Engineer: The target is a lipocalin/cytosolic fatty-acid binding domain-containing protein from Amblyomma.

Target sequence: MLTMLTVALSLFSLVSSKSSNAQNIPYEEDPVHFHEQYILHVVTINERLYTKSRNHQTSSHYRCQSADMIERISDTEYKYKLRARNGNQSTDPYVEHKAYAKLFKTGKHSDYNAASITMLNSIDPSLRRVSGSGPGTLHEVHTTMKLMTMNDKETCFVFVVETGGNQKQCEILMTATTAAENIPEQCKKVYEKECLGPYLTLYDNTCQ

Starting nanobody: EVQLVESGGGLVQAGGSLRLSCVASGIDVAIRVLAWYRQPPGNERDWVATIMGRSTFYADSVKGRFTVSRDNAKNTLYLQMNSLEPEDTATYYCWDDMDDIWGQGTLVTVSS

Co-folded model of the target and the binder:
Amino acid sequence: MLTMLTVALSLFSLVSSKSSNAQNIPYEEDPVHFHEQYILHVVTINERLYTKSRNHQTSSHYRCQSADMIERISDTEYKYKLRARNGNQSTDPYVEHKAYAKLFKTGKHSDYNAASITMLNSIDPSLRRVSGSGPGTLHEVHTTMKLMTMNDKETCFVFVVETGGNQKQCEILMTATTAAENIPEQCKKVYEKECLGPYLTLYDNTCQ
Amino acid sequence: EVQLVESGGGLVQAGGSLRLSCVASGIDVAIRVLAWYRQPPGNERDWVATIMGRSTFYADSVKGRFTVSRDNAKNTLYLQMNSLEPEDTATYYCWDDMDDIWGQGTLVTVSS
Repeated sequence: MLTMLTVALSLFSLVSSKSSNAQNIPYEEDPVHFHEQYILHVVTINERLYTKSRNHQTSSHYRCQSADMIERISDTEYKYKLRARNGNQSTDPYVEHKAYAKLFKTGKHSDYNAASITMLNSIDPSLRRVSGSGPGTLHEVHTTMKLMTMNDKETCFVFVVETGGNQKQCEILMTATTAAENIPEQCKKVYEKECLGPYLTLYDNTCQ
Repeated sequence: EVQLVESGGGLVQAGGSLRLSCVASGIDVAIRVLAWYRQPPGNERDWVATIMGRSTFYADSVKGRFTVSRDNAKNTLYLQMNSLEPEDTATYYCWDDMDDIWGQGTLVTVSS
């Protein structure tokens, strides 16, 4: 199961890690930072978003991971095209996969700050569809992402990916037009402080 | 317009083999997540196999007997079915994850 789930989620890869026993309010739930966490600003971007870096290693060889919003289904539900290159070489093949993002609020947020990512796919059929309908058996995979921060220009975004592990698993997303640039200071500072490195960089200038 | 067209079904004796084809247009088979499903007579569609990038996945009932593959130059998905059993009798469909498009299906009948 976890091996199959890792393959299915390799576009947004998850690995469990040891938790820290933090008694402070997490950054993503601290009201001081709510103004950095309007996820509606992310889902209204029409530009491709690349995963620039993440702080955790997976068994996946996927690189050049990206997301395009392709359909606004409702105020809270969005269809995405997820795309990644299966390997380190510029000639390695890409894979495209759909996902649905459903926005919600966590903790004391009055505005949407989080998304439940659902992939309706058959990559691991042992995962039963929990709310599904339609022909045949489709398996749903769910991941929660919370927006921790973004910069004023809305070109970089730090997400925490909710897992059962001890350490926050984080991803830095950047717009396609800026993905080749250094990570803006706002995203860099929050990532380094809250996610505690390292940088596994998934983007380079060979990404298409 | 995206289209998937299955072929290669037919009548086969138990223990025999068939290869199904799914020719795609409007999409690039090389980059899509594609799957085979089957619908036995009077039953719901069941998942059979998926290909994603370089990885393949199989339902337990067909593992070791069926192989999913693709030919990127022909933009075609294949299902090689070996050691066929009467329980494999079904209409077989190919499916594209991204656009949620199904082919019309190809009937496989396995006689004892």

Analyst: All structures and binding outcomes here are predicted, not measured.

Engineer: What does A30Y+D97M do?

Analyst: Predicted affinity falls sharply. Originally, binder A30 grazes target Y94, while binder D97 packs against target K98 and hydrogen-bonds to it through the backbone. The candidate has no reliable pose, and neither change can be blamed alone.

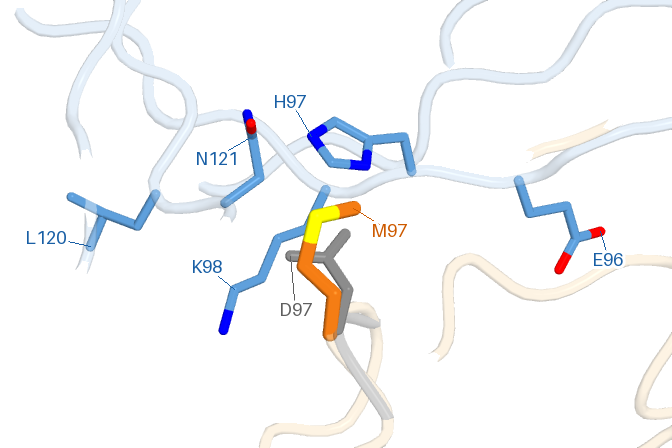
D97M overlaid on the earlier pose, with the old side chain gray, the new one orange and target residues, including H97 and K98, blue. These views use one predicted model apiece and draw its polar contacts as dashes; the text follows the consensus of the predictions, so the two can differ.

Engineer: And A30G+R32Y?

Analyst: It underperforms the start in silico. Glycine brushes target Y94 as alanine does, but tyrosine cannot keep arginine's salt bridge to target E96, a plausible cost. Packing elsewhere shifts from target Y94 and N86 to V95 and T137.

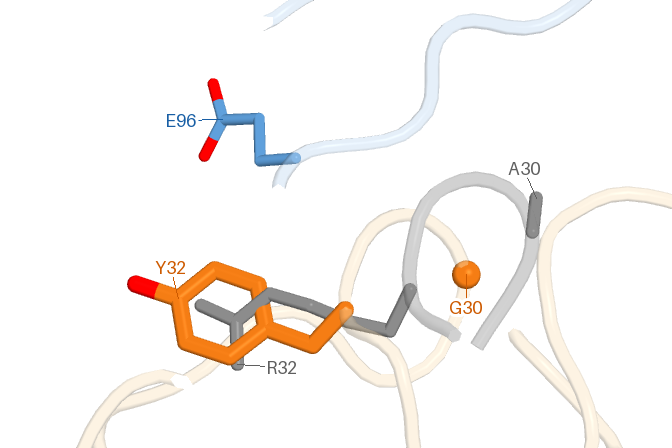
A30G+R32Y with target E96.

Engineer: What about I31R?

Analyst: It is expected to be a weaker binder. Binder I31 rests against target Y94 and E96, pairing backbones with the latter. Arginine yields no dependable pose, so a long, charged side chain may fit poorly here.

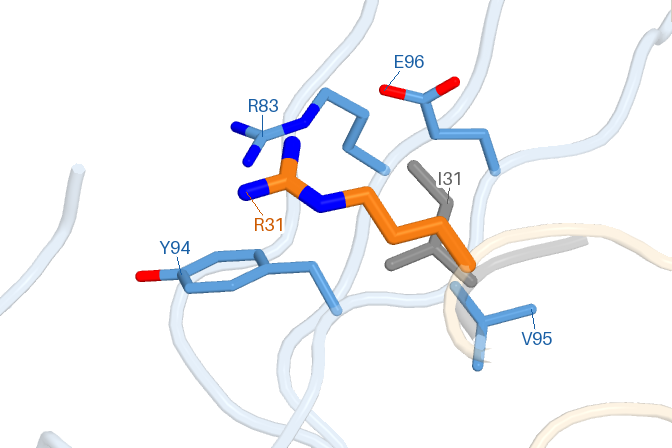
I31R near target R83, Y94 and E96.

Engineer: How does D97W fare?

Analyst: It is predicted to be strongly deleterious. A bulky ring replaces the CDR3 aspartate beside target K98, and the binder cannot be placed confidently. A small acidic residue may suit that lysine better.

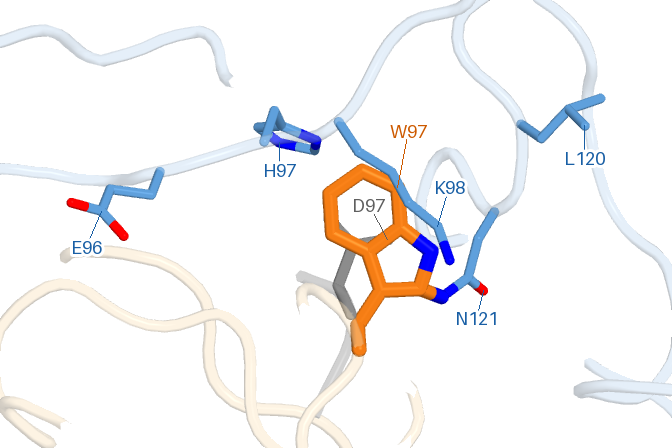
D97W near target H97, K98 and L120.

Engineer: And V33R, in CDR1?

Analyst: Predicted affinity falls. The valine lies against target H97, whereas arginine leaves the pose uncertain, perhaps because it needs more room.

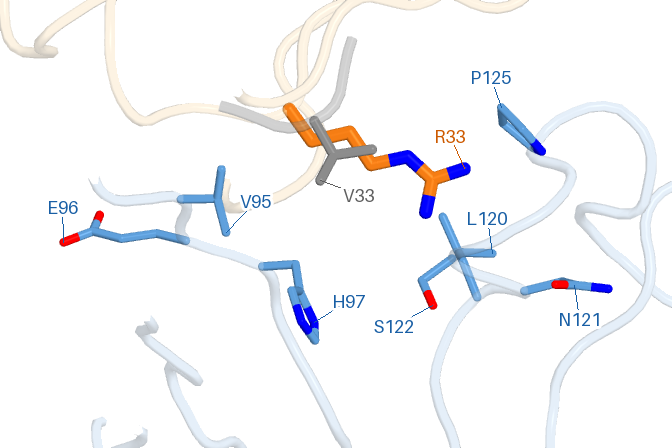
V33R among target V95, H97 and S122.

Engineer: What happens with I31R+M98S?

Analyst: It underperforms heavily in silico, without a trustworthy pose. Besides altering binder I31, it removes the methionine that packs against target K81, E96, H97 and K98. I31R alone costs less, suggesting that small, polar serine adds to the damage.

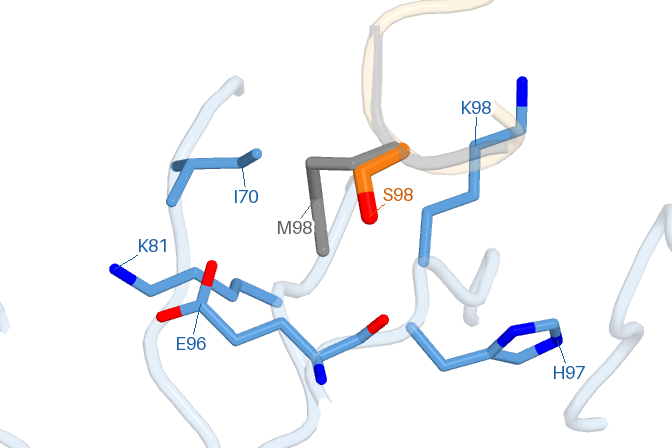
M98S overlaid on the earlier pose, near target K81, E96 and H97.

Engineer: And F57Y+D97G?

Analyst: This is expected to be a much weaker binder. In the start, binder F57 meets target I123 and binder D97 meets target K98; the candidate's contacts are uncertain. The changes are not separated, though replacing D97 again accompanies a large loss.

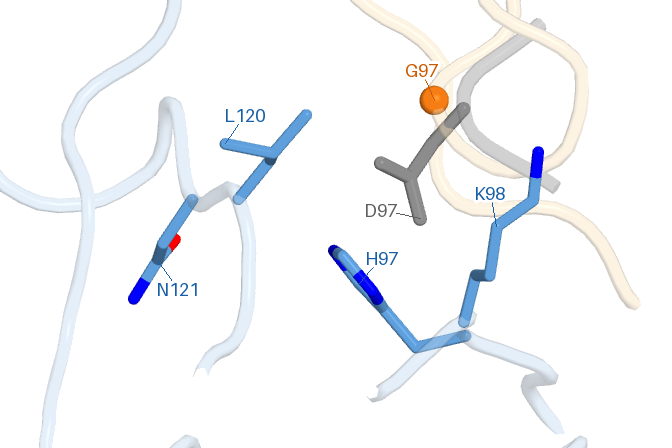
D97G beside target H97 and K98.

Engineer: What about M52F+R54V, in CDR2?

Analyst: Predicted affinity rises, making this the current lead. Binder M52 only grazes target V95, while phenylalanine packs against both V95 and H97. Valine keeps arginine's packing with target N86 but gives up its hydrogen bond there and its salt bridge to target D92. The pose shifts, and binder D97 loses its packing with target K98. The ring's broader contact may outweigh these losses, but the credit belongs to the pair.

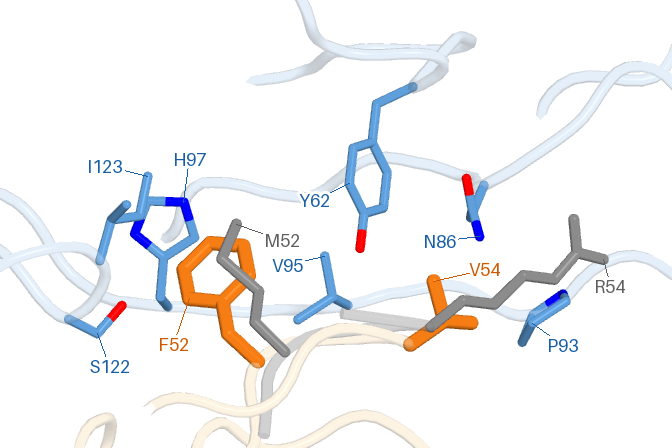
M52F+R54V with target N86, V95 and H97.

Engineer: Building on that, what does G53H do?

Analyst: It is predicted to be highly deleterious. Glycine skims target Y62 and V95; histidine packs against and hydrogen-bonds to target N86. However, the binder moves, losing contacts from its V33, Y37 and D97 to target H97, L138 and K98, respectively. The local gain apparently disrupts the wider fit.

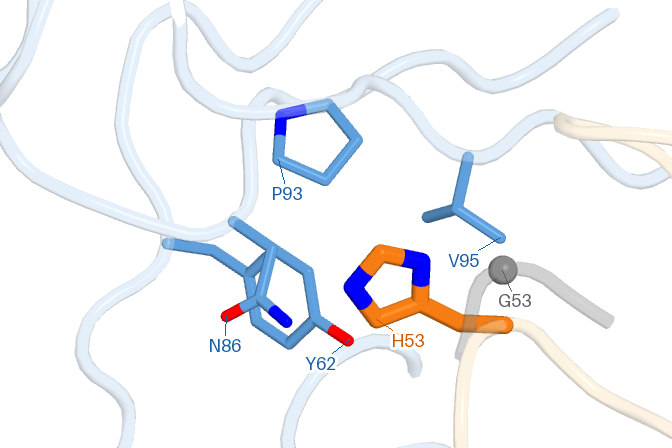
G53H near target Y62, N86 and V95.

Engineer: And M98E?

Analyst: Predicted affinity drops steeply, and no convincing pose emerges. Methionine's packing partners include target E96, so glutamate may bury a charge beside another acid, despite target K81 and K98 nearby.

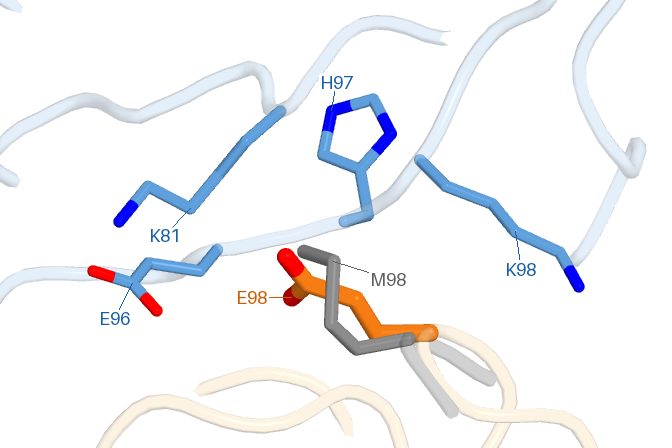
M98E overlaid on the earlier pose, with target K81, E96 and K98.

Engineer: How about R32Y+F52M?

Analyst: It underperforms the current lead in silico. Binder position 32 has only glancing contact with target E96 either way. Methionine keeps target V95 but loses H97, which may matter more than the shifted pose's new hydrogen bonds to target S122 and K79.

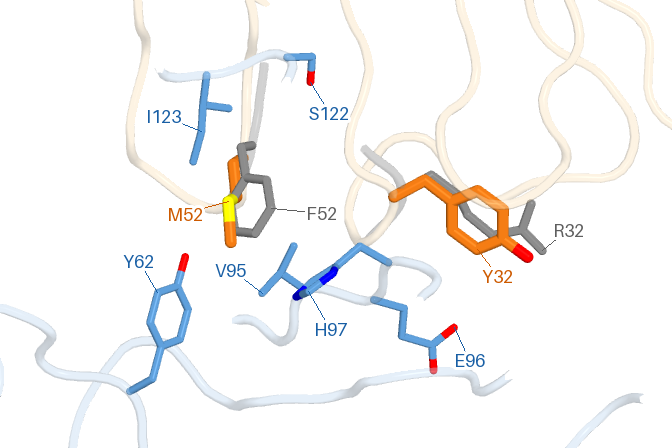
R32Y+F52M with target V95, E96 and H97.

Engineer: What does M98I do?

Analyst: It is predicted to be beneficial and joins the current lead. Isoleucine retains packing with target K81, E96 and H97 and adds a backbone hydrogen bond to K79. As the pose adjusts, binder D97 takes over the packing against target K98, while binder Y37 leaves target L138. A branched hydrophobic residue may seat CDR3 better.

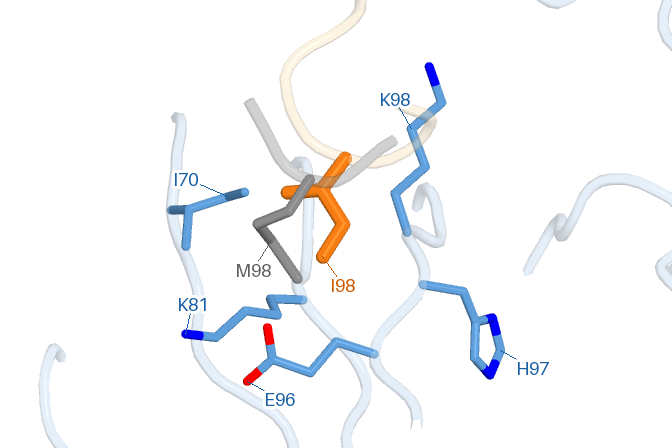
M98I among target K81, E96 and H97.

Engineer: And V54L?

Analyst: It is predicted to be neutral, so valine stays. Valine now just brushes target N86 and P93. The longer leucine packs against P93, and CDR3 gains packing with target H97 and K98, but these additions bring no clear benefit.

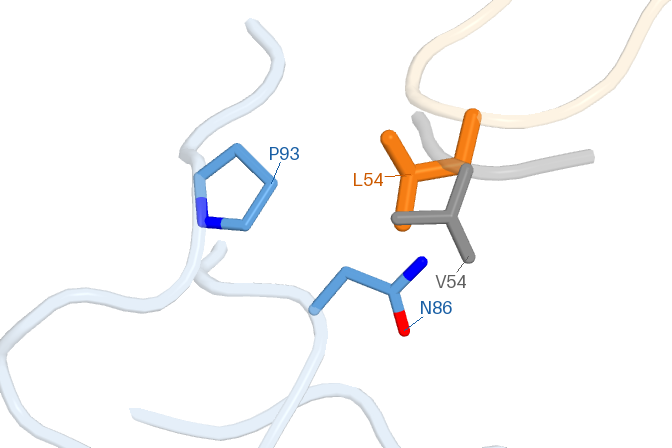
V54L beside target N86 and P93.

Engineer: What about V33G+F52Y?

Analyst: A far weaker binder is expected, with no reliable placement. In the current lead, binder V33 lightly touches target V95, E96 and H97, and binder F52 presses against V95 and H97. Glycine could loosen CDR1, or tyrosine's hydroxyl could fit poorly; neither is isolated.

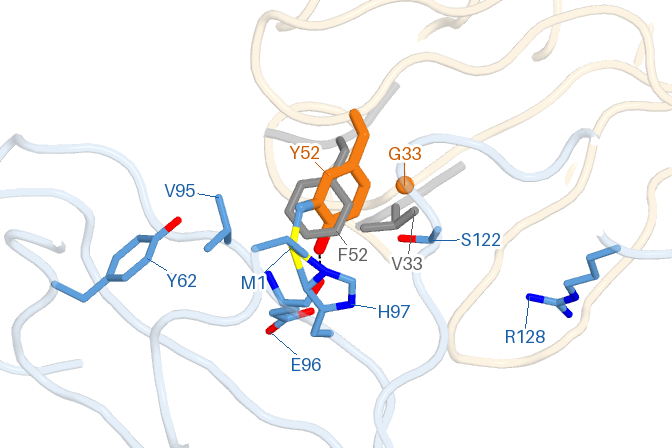
V33G+F52Y near target V95, E96 and H97.

Engineer: And I31T+F52M?

Analyst: Predicted affinity falls a long way. Threonine preserves isoleucine's contacts and even adds a hydrogen bond to target E96. However, the pose shifts, and methionine meets target I123 instead of V95 and H97. That lost packing is a plausible cause, though threonine may contribute.

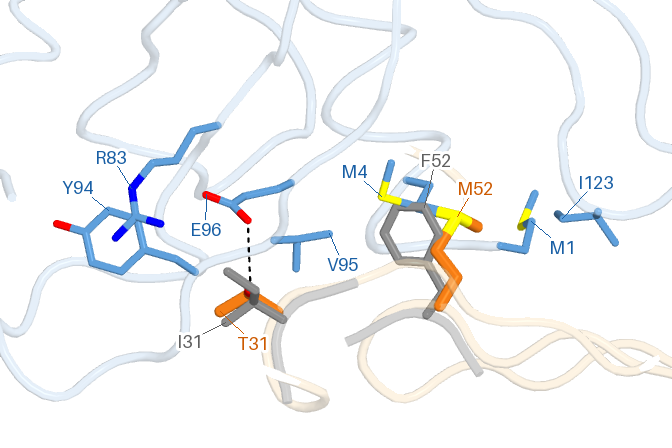
I31T+F52M with target Y94, E96 and I123.

Engineer: How does F57I fare?

Analyst: It underperforms in silico. Binder F57 now lies against target P125, whereas isoleucine scarcely reaches target D124. Binder F52 also loses target H97 as the pose moves. An aromatic face probably suits the proline better.

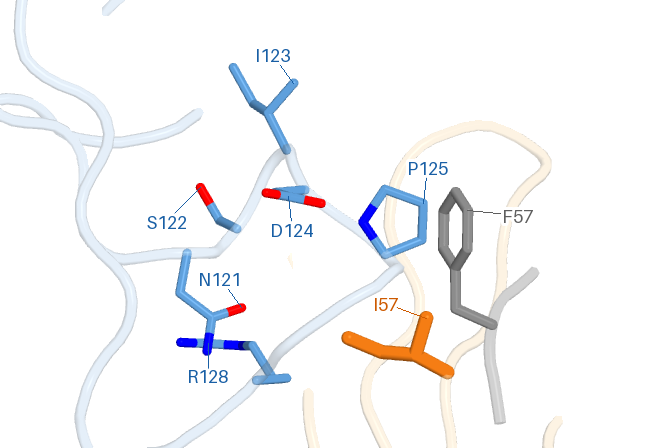
F57I near target I123, D124 and P125.

Engineer: And F52L?

Analyst: It is predicted to be severely deleterious. In a shifted pose, leucine contacts target M4 and I123 rather than V95 and H97. This single change suggests that hydrophobicity is not enough and that phenylalanine's flat ring matters.

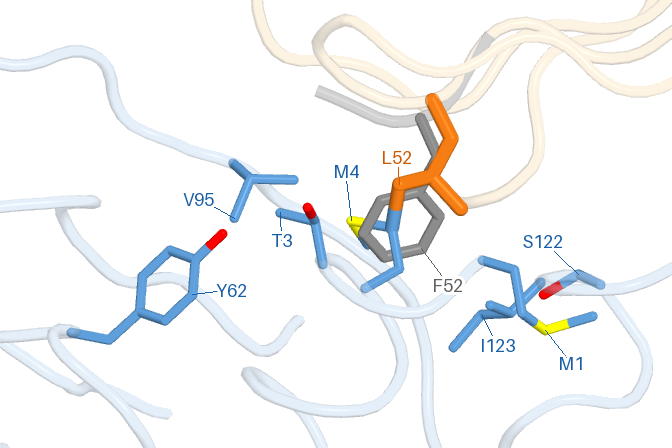
F52L with target M4, V95 and I123.

Engineer: What about T50L?

Analyst: It outperforms the current lead in silico and is kept. This CDR2 threonine packs against target P125; leucine reaches L138 too, plausibly a better match for these nonpolar residues. In the adjusted pose, binder W47 pairs backbones with target G136, and binder W95 and I98 gain packing with target L120 and K98, respectively.

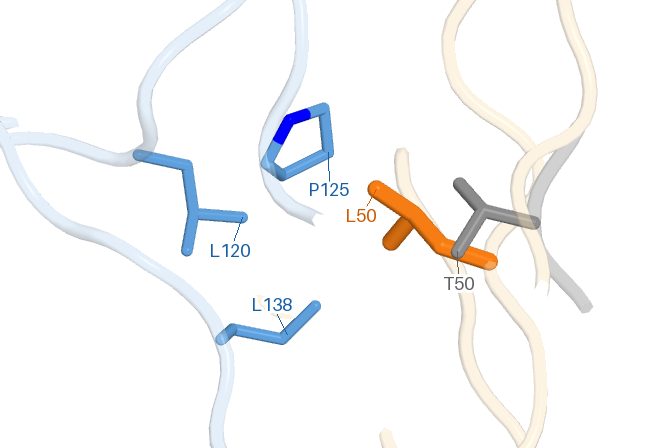
T50L among target L120, P125 and L138.

Engineer: Which candidate is best overall?

Analyst: The one carrying T50L+M52F+R54V+M98I. It has a confidently modelled interface and is expected to be a much stronger binder than the start.

Final sequence: EVQLVESGGGLVQAGGSLRLSCVASGIDVAIRVLAWYRQPPGNERDWVALIFGVSTFYADSVKGRFTVSRDNAKNTLYLQMNSLEPEDTATYYCWDDIDDIWGQGTLVTVSS

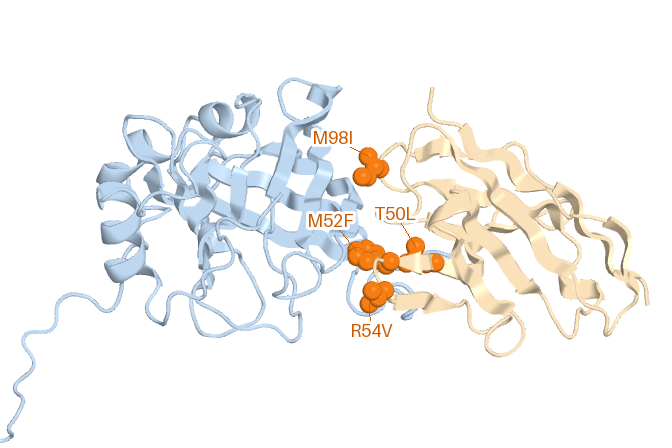
The final complex, with the target pale blue, the binder pale orange and the changed side chains as orange spheres.

Engineer: What does this target want from a binder?

Analyst: The predictions favor backbone pairing and close packing along the target strand from Y94 to K98. On the binder, that means compact, nonpolar I31 and V33, both backbone-bonded to target E96, with positive R32 supplying a salt bridge. They also favor binder phenylalanine at 52 against target V95 and H97, aspartate at 97 beside target K98, and isoleucine at 98 reaching target K81.

Against the target loops holding P125 and L138, they favor the binder's hydrophobic L50 and aromatic F57, supported by framework W47. Binder position 54 accepts valine or leucine, while 53 fares better as glycine than histidine.

They disfavor arginine at binder 31 or 33, glutamate and probably serine at 98, and replacing F52 or D97. An extra hydrogen bond is not expected to help when packing along that target strand is lost.